Mutations in an antibody Fv modelled against a bacterial nucleotidyltransferase domain

The target was a bacterial polymerase beta nucleotidyltransferase domain-containing protein: MPFGLPPKIIDAIQAYFKQYPEVECVKVYGSRAMGTEKPGSDIDLAIFSNQDKTILVGKILGELEELSTPYLFDVTDYAKIEHPPLKDHIDRVGKIIYKKK

The starting Fv, numbered sequentially along each chain, was: VH: DVQLQESGPSLVKPSQTLSLTCSVTGDSVSSHRWSWIRKFPGNRLEYMGFVFDEGETGYNPSLKSRISITRDTSKNQYYLDLNSVTTEDTATYYCANGYLKYWGQGTLVTVSA VL: DIVLTQSPATLSVTPGNSVSLSCRASQSVSYKLHWYQQKSHESPRLLIKYVSILESGIPSRFSGSGSGTDFTLSINSVETEDFGMYFCQQRRNGLYTFGGGTKLEIK

A model of the two together, with the target as the first chain:
Amino acid sequence: MPFGLPPKIIDAIQAYFKQYPEVECVKVYGSRAMGTEKPGSDIDLAIFSNQDKTILVGKILGELEELSTPYLFDVTDYAKIEHPPLKDHIDRVGKIIYKKK
Amino acid sequence: DVQLQESGPSLVKPSQTLSLTCSVTGDSVSSHRWSWIRKFPGNRLEYMGFVFDEGETGYNPSLKSRISITRDTSKNQYYLDLNSVTTEDTATYYCANGYLKYWGQGTLVTVSA
Amino acid sequence: DIVLTQSPATLSVTPGNSVSLSCRASQSVSYKLHWYQQKSHESPRLLIKYVSILESGIPSRFSGSGSGTDFTLSINSVETEDFGMYFCQQRRNGLYTFGGGTKLEIK
Repeated sequence: MPFGLPPKIIDAIQAYFKQYPEVECVKVYGSRAMGTEKPGSDIDLAIFSNQDKTILVGKILGELEELSTPYLFDVTDYAKIEHPPLKDHIDRVGKIIYKKK
Repeated sequence: DVQLQESGPSLVKPSQTLSLTCSVTGDSVSSHRWSWIRKFPGNRLEYMGFVFDEGETGYNPSLKSRISITRDTSKNQYYLDLNSVTTEDTATYYCANGYLKYWGQGTLVTVSA
Repeated sequence: DIVLTQSPATLSVTPGNSVSLSCRASQSVSYKLHWYQQKSHESPRLLIKYVSILESGIPSRFSGSGSGTDFTLSINSVETEDFGMYFCQQRRNGLYTFGGGTKLEIK
């Protein structure tokens, strides 16, 4: 229901990011945040971290591809966004899917 | 580790349905999304569409009225049906996974009388 | 919907020299821009995903850069095995679009 995703998929995403203490929160953006998604829409994730490592994104993408799920992921490091319209979009529509306690 | 193999006829007559099979090994057809892509003479690539969880599909709007992508999880295969073909549908057809990382070898299909 | 325009259409280069290939999107594609290589009689090979992330097994002489609408694939010190077609590709709403390609050929 949230983001148009089954609860078990949301739980898997949360469990995945829990293993990374440097990740402060993760927001869904794009169609699943706006409620305009189709069943096959990508899961667009923005990572908010106190760590400044761009390499984290590549590792996260590779590991998310290993999850047993029919969904495709896209990942962006919020701190490294240099494209203002993308950053503004995430700021306006981004919704938390995972937050470090 | 994931392998895909296209099969089907190499020659189809105009107005008929082009039907291809993709056989998948190393992963389950039911676990991810699976794609069809074609390359026209002159090296232009066109994404055709995908089949997804529960048999849901997404199609290139230019093909929407003619295309059908289905799957058979018991055979670990998925299929392309393209209706009402013309000579403009002559292309090399590829199957690929959802991230377009693993591709089949491609099969040339010629549409000719 | 989204058009990817690659330039130049053909790029002739002497092995050992460096080149850059351009891909321009008609609308912003964020970081969802990927690069493929296709040699004669082969299937497309993923080189770079998400603008700048090298796929496993791809030589470090390949690199990608850009954001939004303007993207570049760079090859430092071209080798003879690098000749072939290069395509940019984006994903939006689960559907992909490819650029028209750049042919990299020996000068």

All structures and outcomes here are computed predictions, not laboratory measurements.

The first variant changed F to V at heavy position 50, in CDR-H2, where the ring grazed target G40. Predicted binding moved downward from that of the starting design. No reliable pose emerged, and so faint an original contact does not explain the loss.

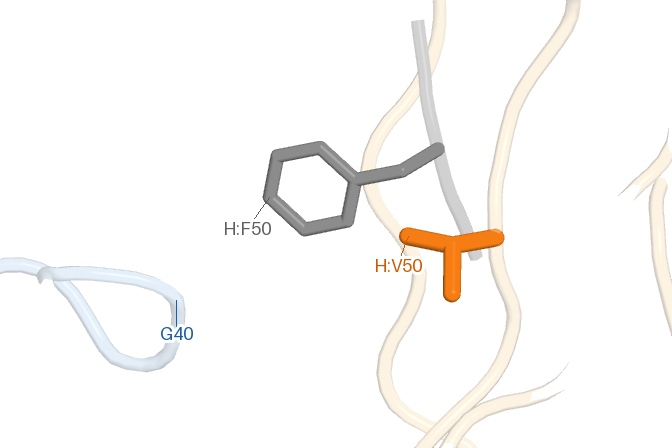
Heavy F to V at position 50 near target G40, with the old side chain gray, the new one orange and target residues blue. Here and below, any dashes link polar atoms that lie close in one sampled model; the text follows the consensus of the predictions, so the two can differ.

The next variant changed heavy S to Y at position 31, F to Y at 52 and D to N at 53, with light S to N at 28. Heavy S31 had skirted target S68 to P70, heavy F52 had rested on target P39, G40, P70 and Y71, heavy D53 on target P70, and light S28 on target H83. Predicted affinity slipped. The pose was uncertain, and no single mutation could be blamed.

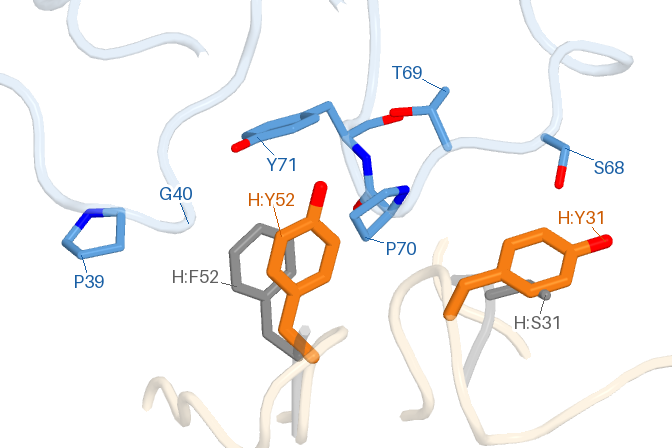
Heavy F to Y at 52 and S to Y at 31, laid onto the earlier pose, with target P39, G40 and S68 to Y71.

Heavy R33, in CDR-H1, hydrogen-bonded to the backbone of target G40 and lay against target G40 and L72. With R to M at position 33, the binder was predicted to engage less tightly than the running best. It found no dependable pose, perhaps because methionine cannot donate that hydrogen bond.

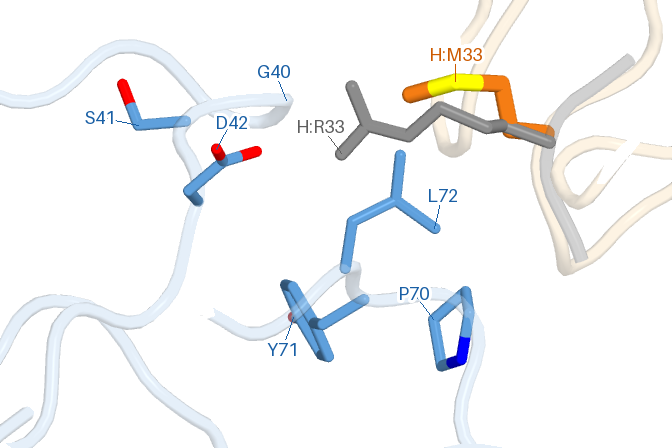
Heavy R to M at 33, with target G40, D42 and L72.

Heavy S to A at position 31 and F to G at 52, both facing the target loop around P70, came with light K to R at 49 and Y to F at 50. Light K49 had paired with target E65, while light Y50 had touched target L61 and D74 and bonded to the target F73 backbone. The variant lost on predicted affinity and could not be placed with confidence. Removing a ring and a hydroxyl may have contributed, although neither change was isolated.

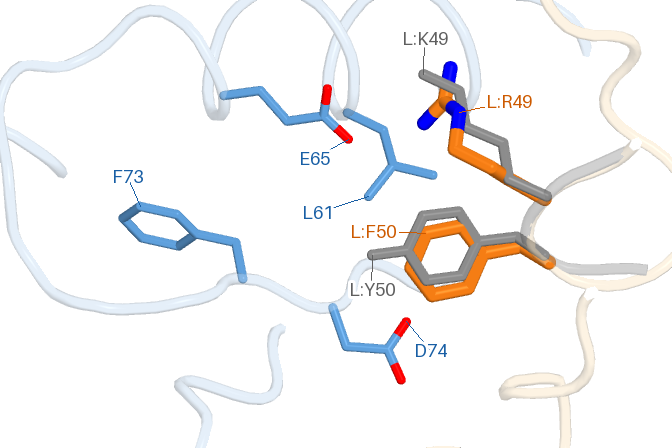
Light Y to F at 50 and K to R at 49, laid onto the earlier pose, with target L61, E65, F73 and D74.

Light K32, in CDR-L1, formed salt bridges with target D44 and D74. With K to N at position 32, predicted affinity was raised greatly, and this variant became the running best. The asparagine only brushed target L61, F73 and D74, but the pose shifted. Heavy E56 and Y99 gained hydrogen bonds to the backbone of target G40 and Y71, respectively, and light Y31 reached target V57, while heavy H32, R33 and D53 gave up some contacts. Despite its salt bridges, the long lysine may have held the Fv away from a better fit.

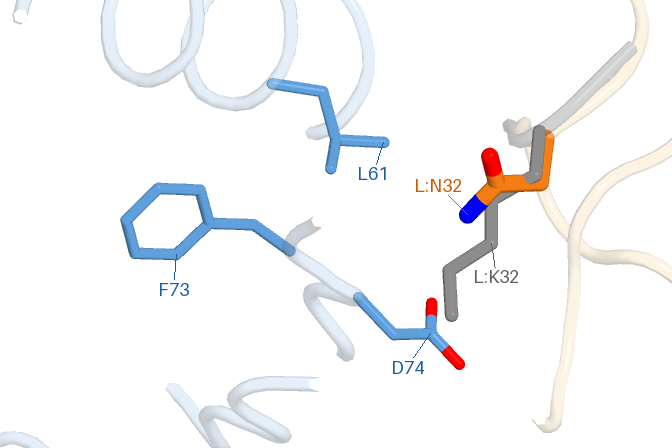
Light K to N at 32, with the old binder laid onto the new pose, near target L61, F73 and D74.

The following variant changed heavy H to G at position 32, F to L at 52, E to Q at 56 and Y to H at 99. Heavy H32 and F52 had met target P70, heavy E56 target K38 to G40, and heavy Y99, in CDR-H3, target E65, T69, Y71 and L72. Modelled binding moved downward. Heavy G32 hardly reached the target, L52 and Q56 kept only target P39, and H99 lost target Y71 and L72. Thinner coverage of both target loops probably outweighed the gains elsewhere.

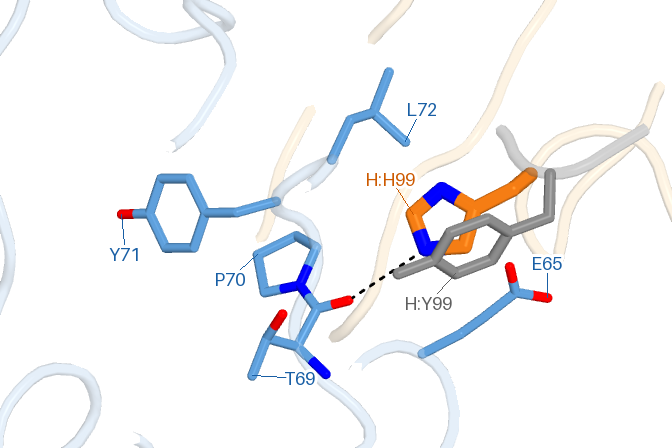
Heavy Y to H at 99, with target E65 and T69 to L72.

Heavy F to L at position 52 and E to D at 56, both beside target P39, were combined with light Y to R at 50 and N to R at 93. Light Y50 had lain on target L61 and G62 and bonded to target E65, and light N93 had grazed target D42. Predicted affinity slipped sharply, with no credible pose. Arginine might have suited that helical patch poorly, but the cause remained unresolved.

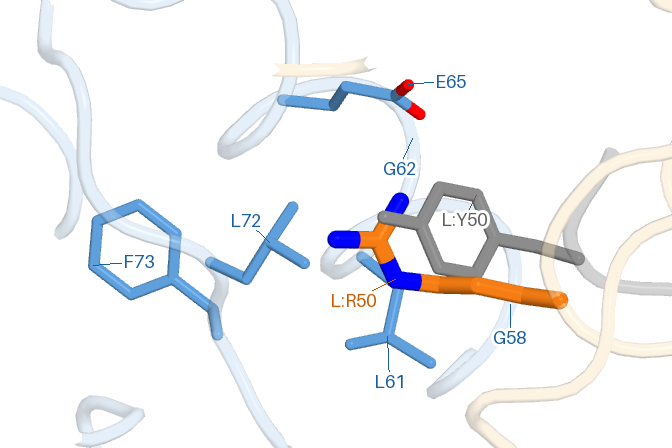
Light Y to R at 50, with target G58, L61, G62 and E65.

Another variant changed heavy H to K at position 32, F to N at 52 and D to H at 53, with light L to Q at 95. The heavy residues had all bordered target P70, with F52 also covering target P39, G40 and Y71; light L95 had no lasting contact. This binder was predicted to engage more tightly and became the running best, carrying all four mutations forward. Heavy K32 and N52 touched only lightly, and light Q95 stayed clear, but heavy H53 settled on target P70 and Y71. Heavy R33 traded its target G40 bond for a salt bridge with target D42, and heavy E54 met target P39. The histidine plausibly took over part of the lost ring's role, although the credit belonged to the set.

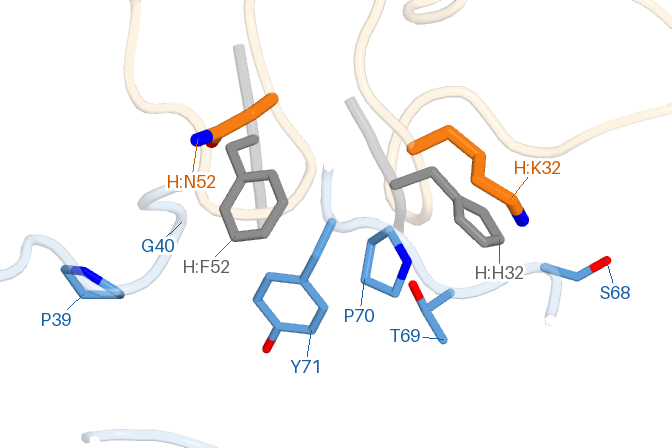
Heavy F to N at 52 and H to K at 32, with target P39, G40 and S68 to Y71.

Heavy E56 lay along target K38 and P39 and bonded to the target G40 backbone. The variant with E to D at position 56 lost on predicted affinity. Aspartate kept the hydrogen bond but not the packing, suggesting that length mattered beyond charge.

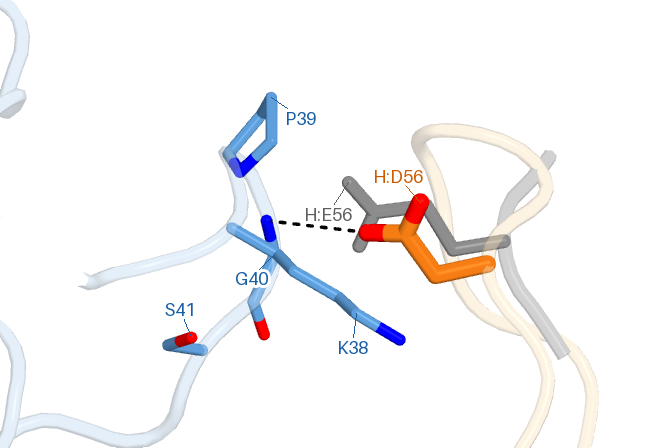
Heavy E to D at 56, with target K38 to S41.

Heavy R to M at position 33 was then tried again, with the arginine now pairing with target D42 and resting on target L72. Predicted affinity was lowered. Methionine kept the nonpolar contact but lost the salt bridge, so in both settings the arginine's polar tip appeared to matter.

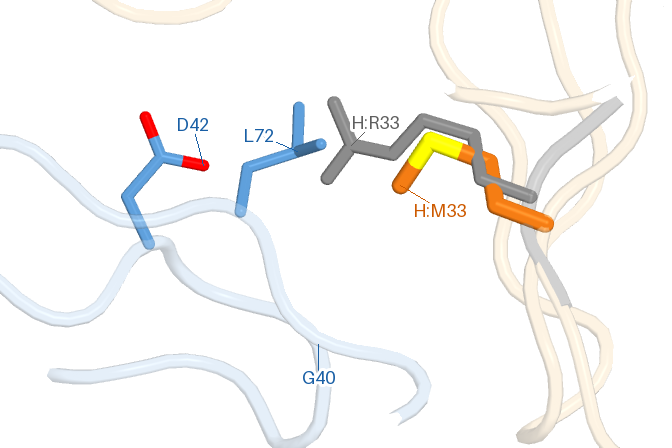
Heavy R to M at 33, with target G40, D42 and L72.

Heavy Y to R at position 99 came with light I to L at 53, R to I at 92 and G to E at 94. Heavy Y99 had contacted target E65, Y71 and L72, and light R92 had paired with target D74 and bonded to target T76. Light I53 had skimmed the target helix around G58, and light G94 target D42. Modelled binding moved far downward. Heavy R99 added a salt bridge to target E65 and light L53 packed more closely, but light I92 lost the polar contacts. Light E94 bonded to the backbone of target D42 while bringing like charges together. The lost pairing and this repulsion were plausible causes.

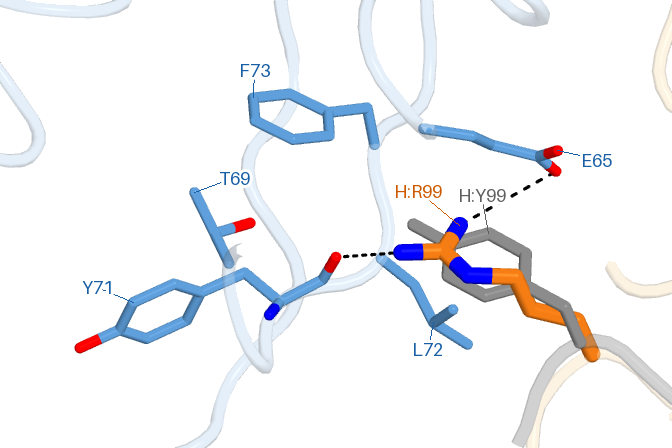
Heavy Y to R at 99, with target E65, Y71 and L72.

Heavy H53 rested on target P70 and Y71. Where H to D at position 53 restored the starting residue, predicted affinity slipped steeply. Aspartate kept only target P70, and despite gains elsewhere, heavy R33, E54 and E56 lost contacts with target D42, P39 and G40, respectively. The histidine ring seemed to steady the heavy chain across both target loops.

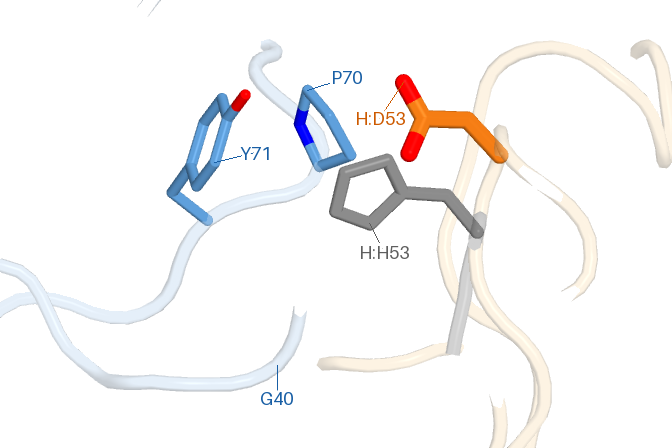
Heavy H to D at 53, with target G40, P70 and Y71.

Light I53, in CDR-L2, just reached target G58, K59 and G62. With I to L at position 53 alone, the binder was predicted to engage about as tightly as the running best, which was retained. Leucine remained equally peripheral, as might be expected of a swap between isomers at the rim.

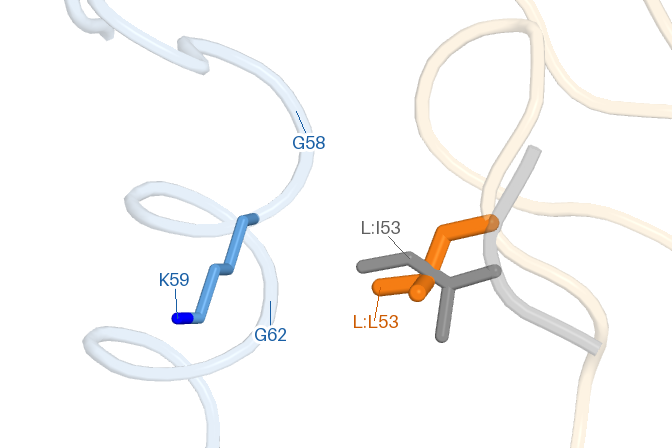
Light I to L at 53, with target G58, K59 and G62.

Heavy R to M at position 33 and N to Q at 52 were joined by light Y to V at 50 and R to K at 92. The heavy R33 and light R92 side chains had paired with target D42 and D74, respectively. Heavy N52 had grazed target G40, and light Y50 had covered target G58, L61 and G62 and bonded to target E65. The variant lost heavily on predicted affinity and had no trustworthy pose. Altering several anchors together probably compounded the known cost of the methionine.

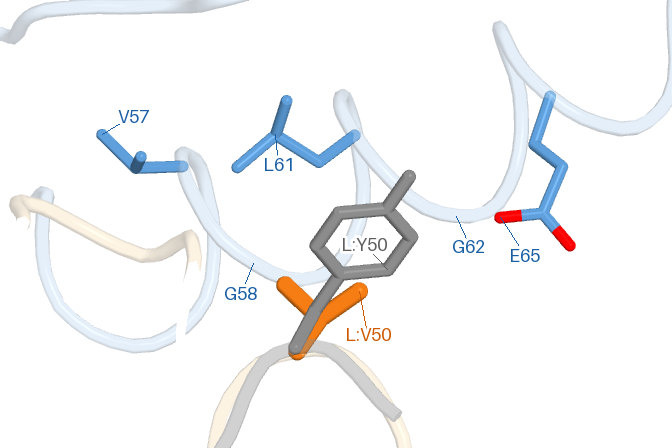
Light Y to V at 50, laid onto the earlier pose, with target G58, L61, G62 and E65.

Heavy N to D at position 52 and E to Q at 56, both near target G40, accompanied light Y to H at 31 and R to S at 92. Light Y31 had lain on target V57 and G58, and light R92 had held target D74 and T76. Predicted affinity was lowered. Heavy D52 bonded to the target G40 backbone, but heavy Q56 kept only target P39, light H31 only target V57, and light S92 no stable contact. These losses apparently outweighed the gains.

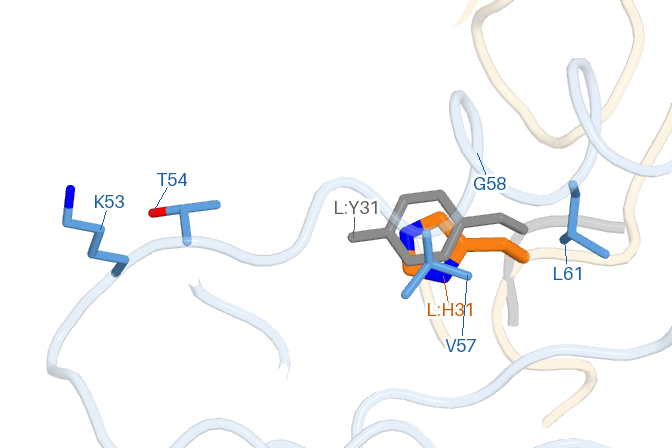
Light Y to H at 31, with target V57, G58 and L61.

A further variant changed heavy S to F at position 31, E to F at 54 and Y to R at 99, with light Y to F at 50. Heavy S31 had brushed target P70, heavy E54 had met target P39, heavy Y99 had spanned target E65, Y71 and L72, and light Y50 had bonded to target E65. Modelled binding moved far downward. Heavy F31 stayed marginal, heavy F54 added target G40, and heavy R99 again paired with target E65. Light F50 kept its packing without the hydrogen bond. With so much contact preserved, the size of the loss was unexplained.

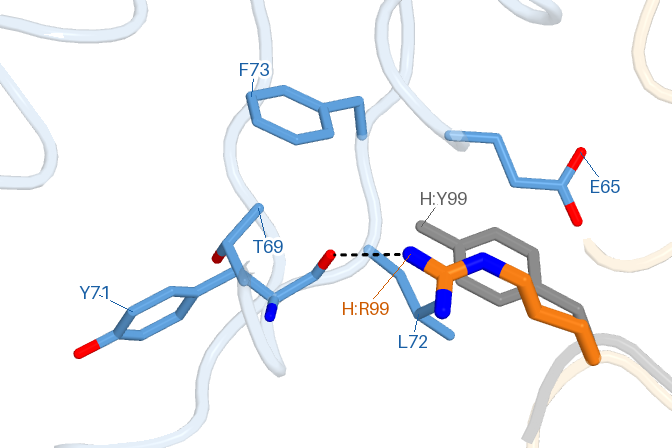
Heavy Y to R at 99, with target E65, Y71 and L72.

The best design overall carried light N32 and Q95 with heavy K32, N52 and H53. It was predicted to bind far better than the start, with moderate confidence in its interface: VH: DVQLQESGPSLVKPSQTLSLTCSVTGDSVSSKRWSWIRKFPGNRLEYMGFVNHEGETGYNPSLKSRISITRDTSKNQYYLDLNSVTTEDTATYYCANGYLKYWGQGTLVTVSA VL: DIVLTQSPATLSVTPGNSVSLSCRASQSVSYNLHWYQQKSHESPRLLIKYVSILESGIPSRFSGSGSGTDFTLSINSVETEDFGMYFCQQRRNGQYTFGGGTKLEIK

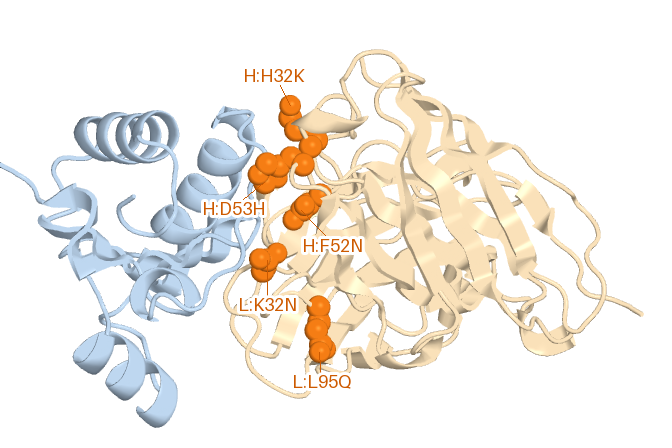
The final complex, with the target pale blue, the binder pale orange and side chains differing from the start as orange spheres.

The predictions favored a binder that covered the target loops around P39 and P70 and the adjoining helix, with positive side chains meeting the surrounding acids. Single mutations supported histidine at heavy 53 against target P70 and Y71, arginine at heavy 33 for target D42, and the reach of glutamate at heavy 56 along target K38 to G40. They also favored neutral asparagine over lysine at light 32, whereas light 53 accepted either isoleucine or leucine.

Less direct evidence, from contacts and combined mutations, favored tyrosines at heavy 99 over target L72 and at light 31 and 50 along the target helix, arginine at light 92 for target D74 and T76, and lysine at light 49 for target E65 and E66. The predictions argued against shortening or neutralizing these anchors and, more tentatively, against an acid at light 94 beside target D42. They also cautioned against valuing a salt bridge above the fit of the whole interface.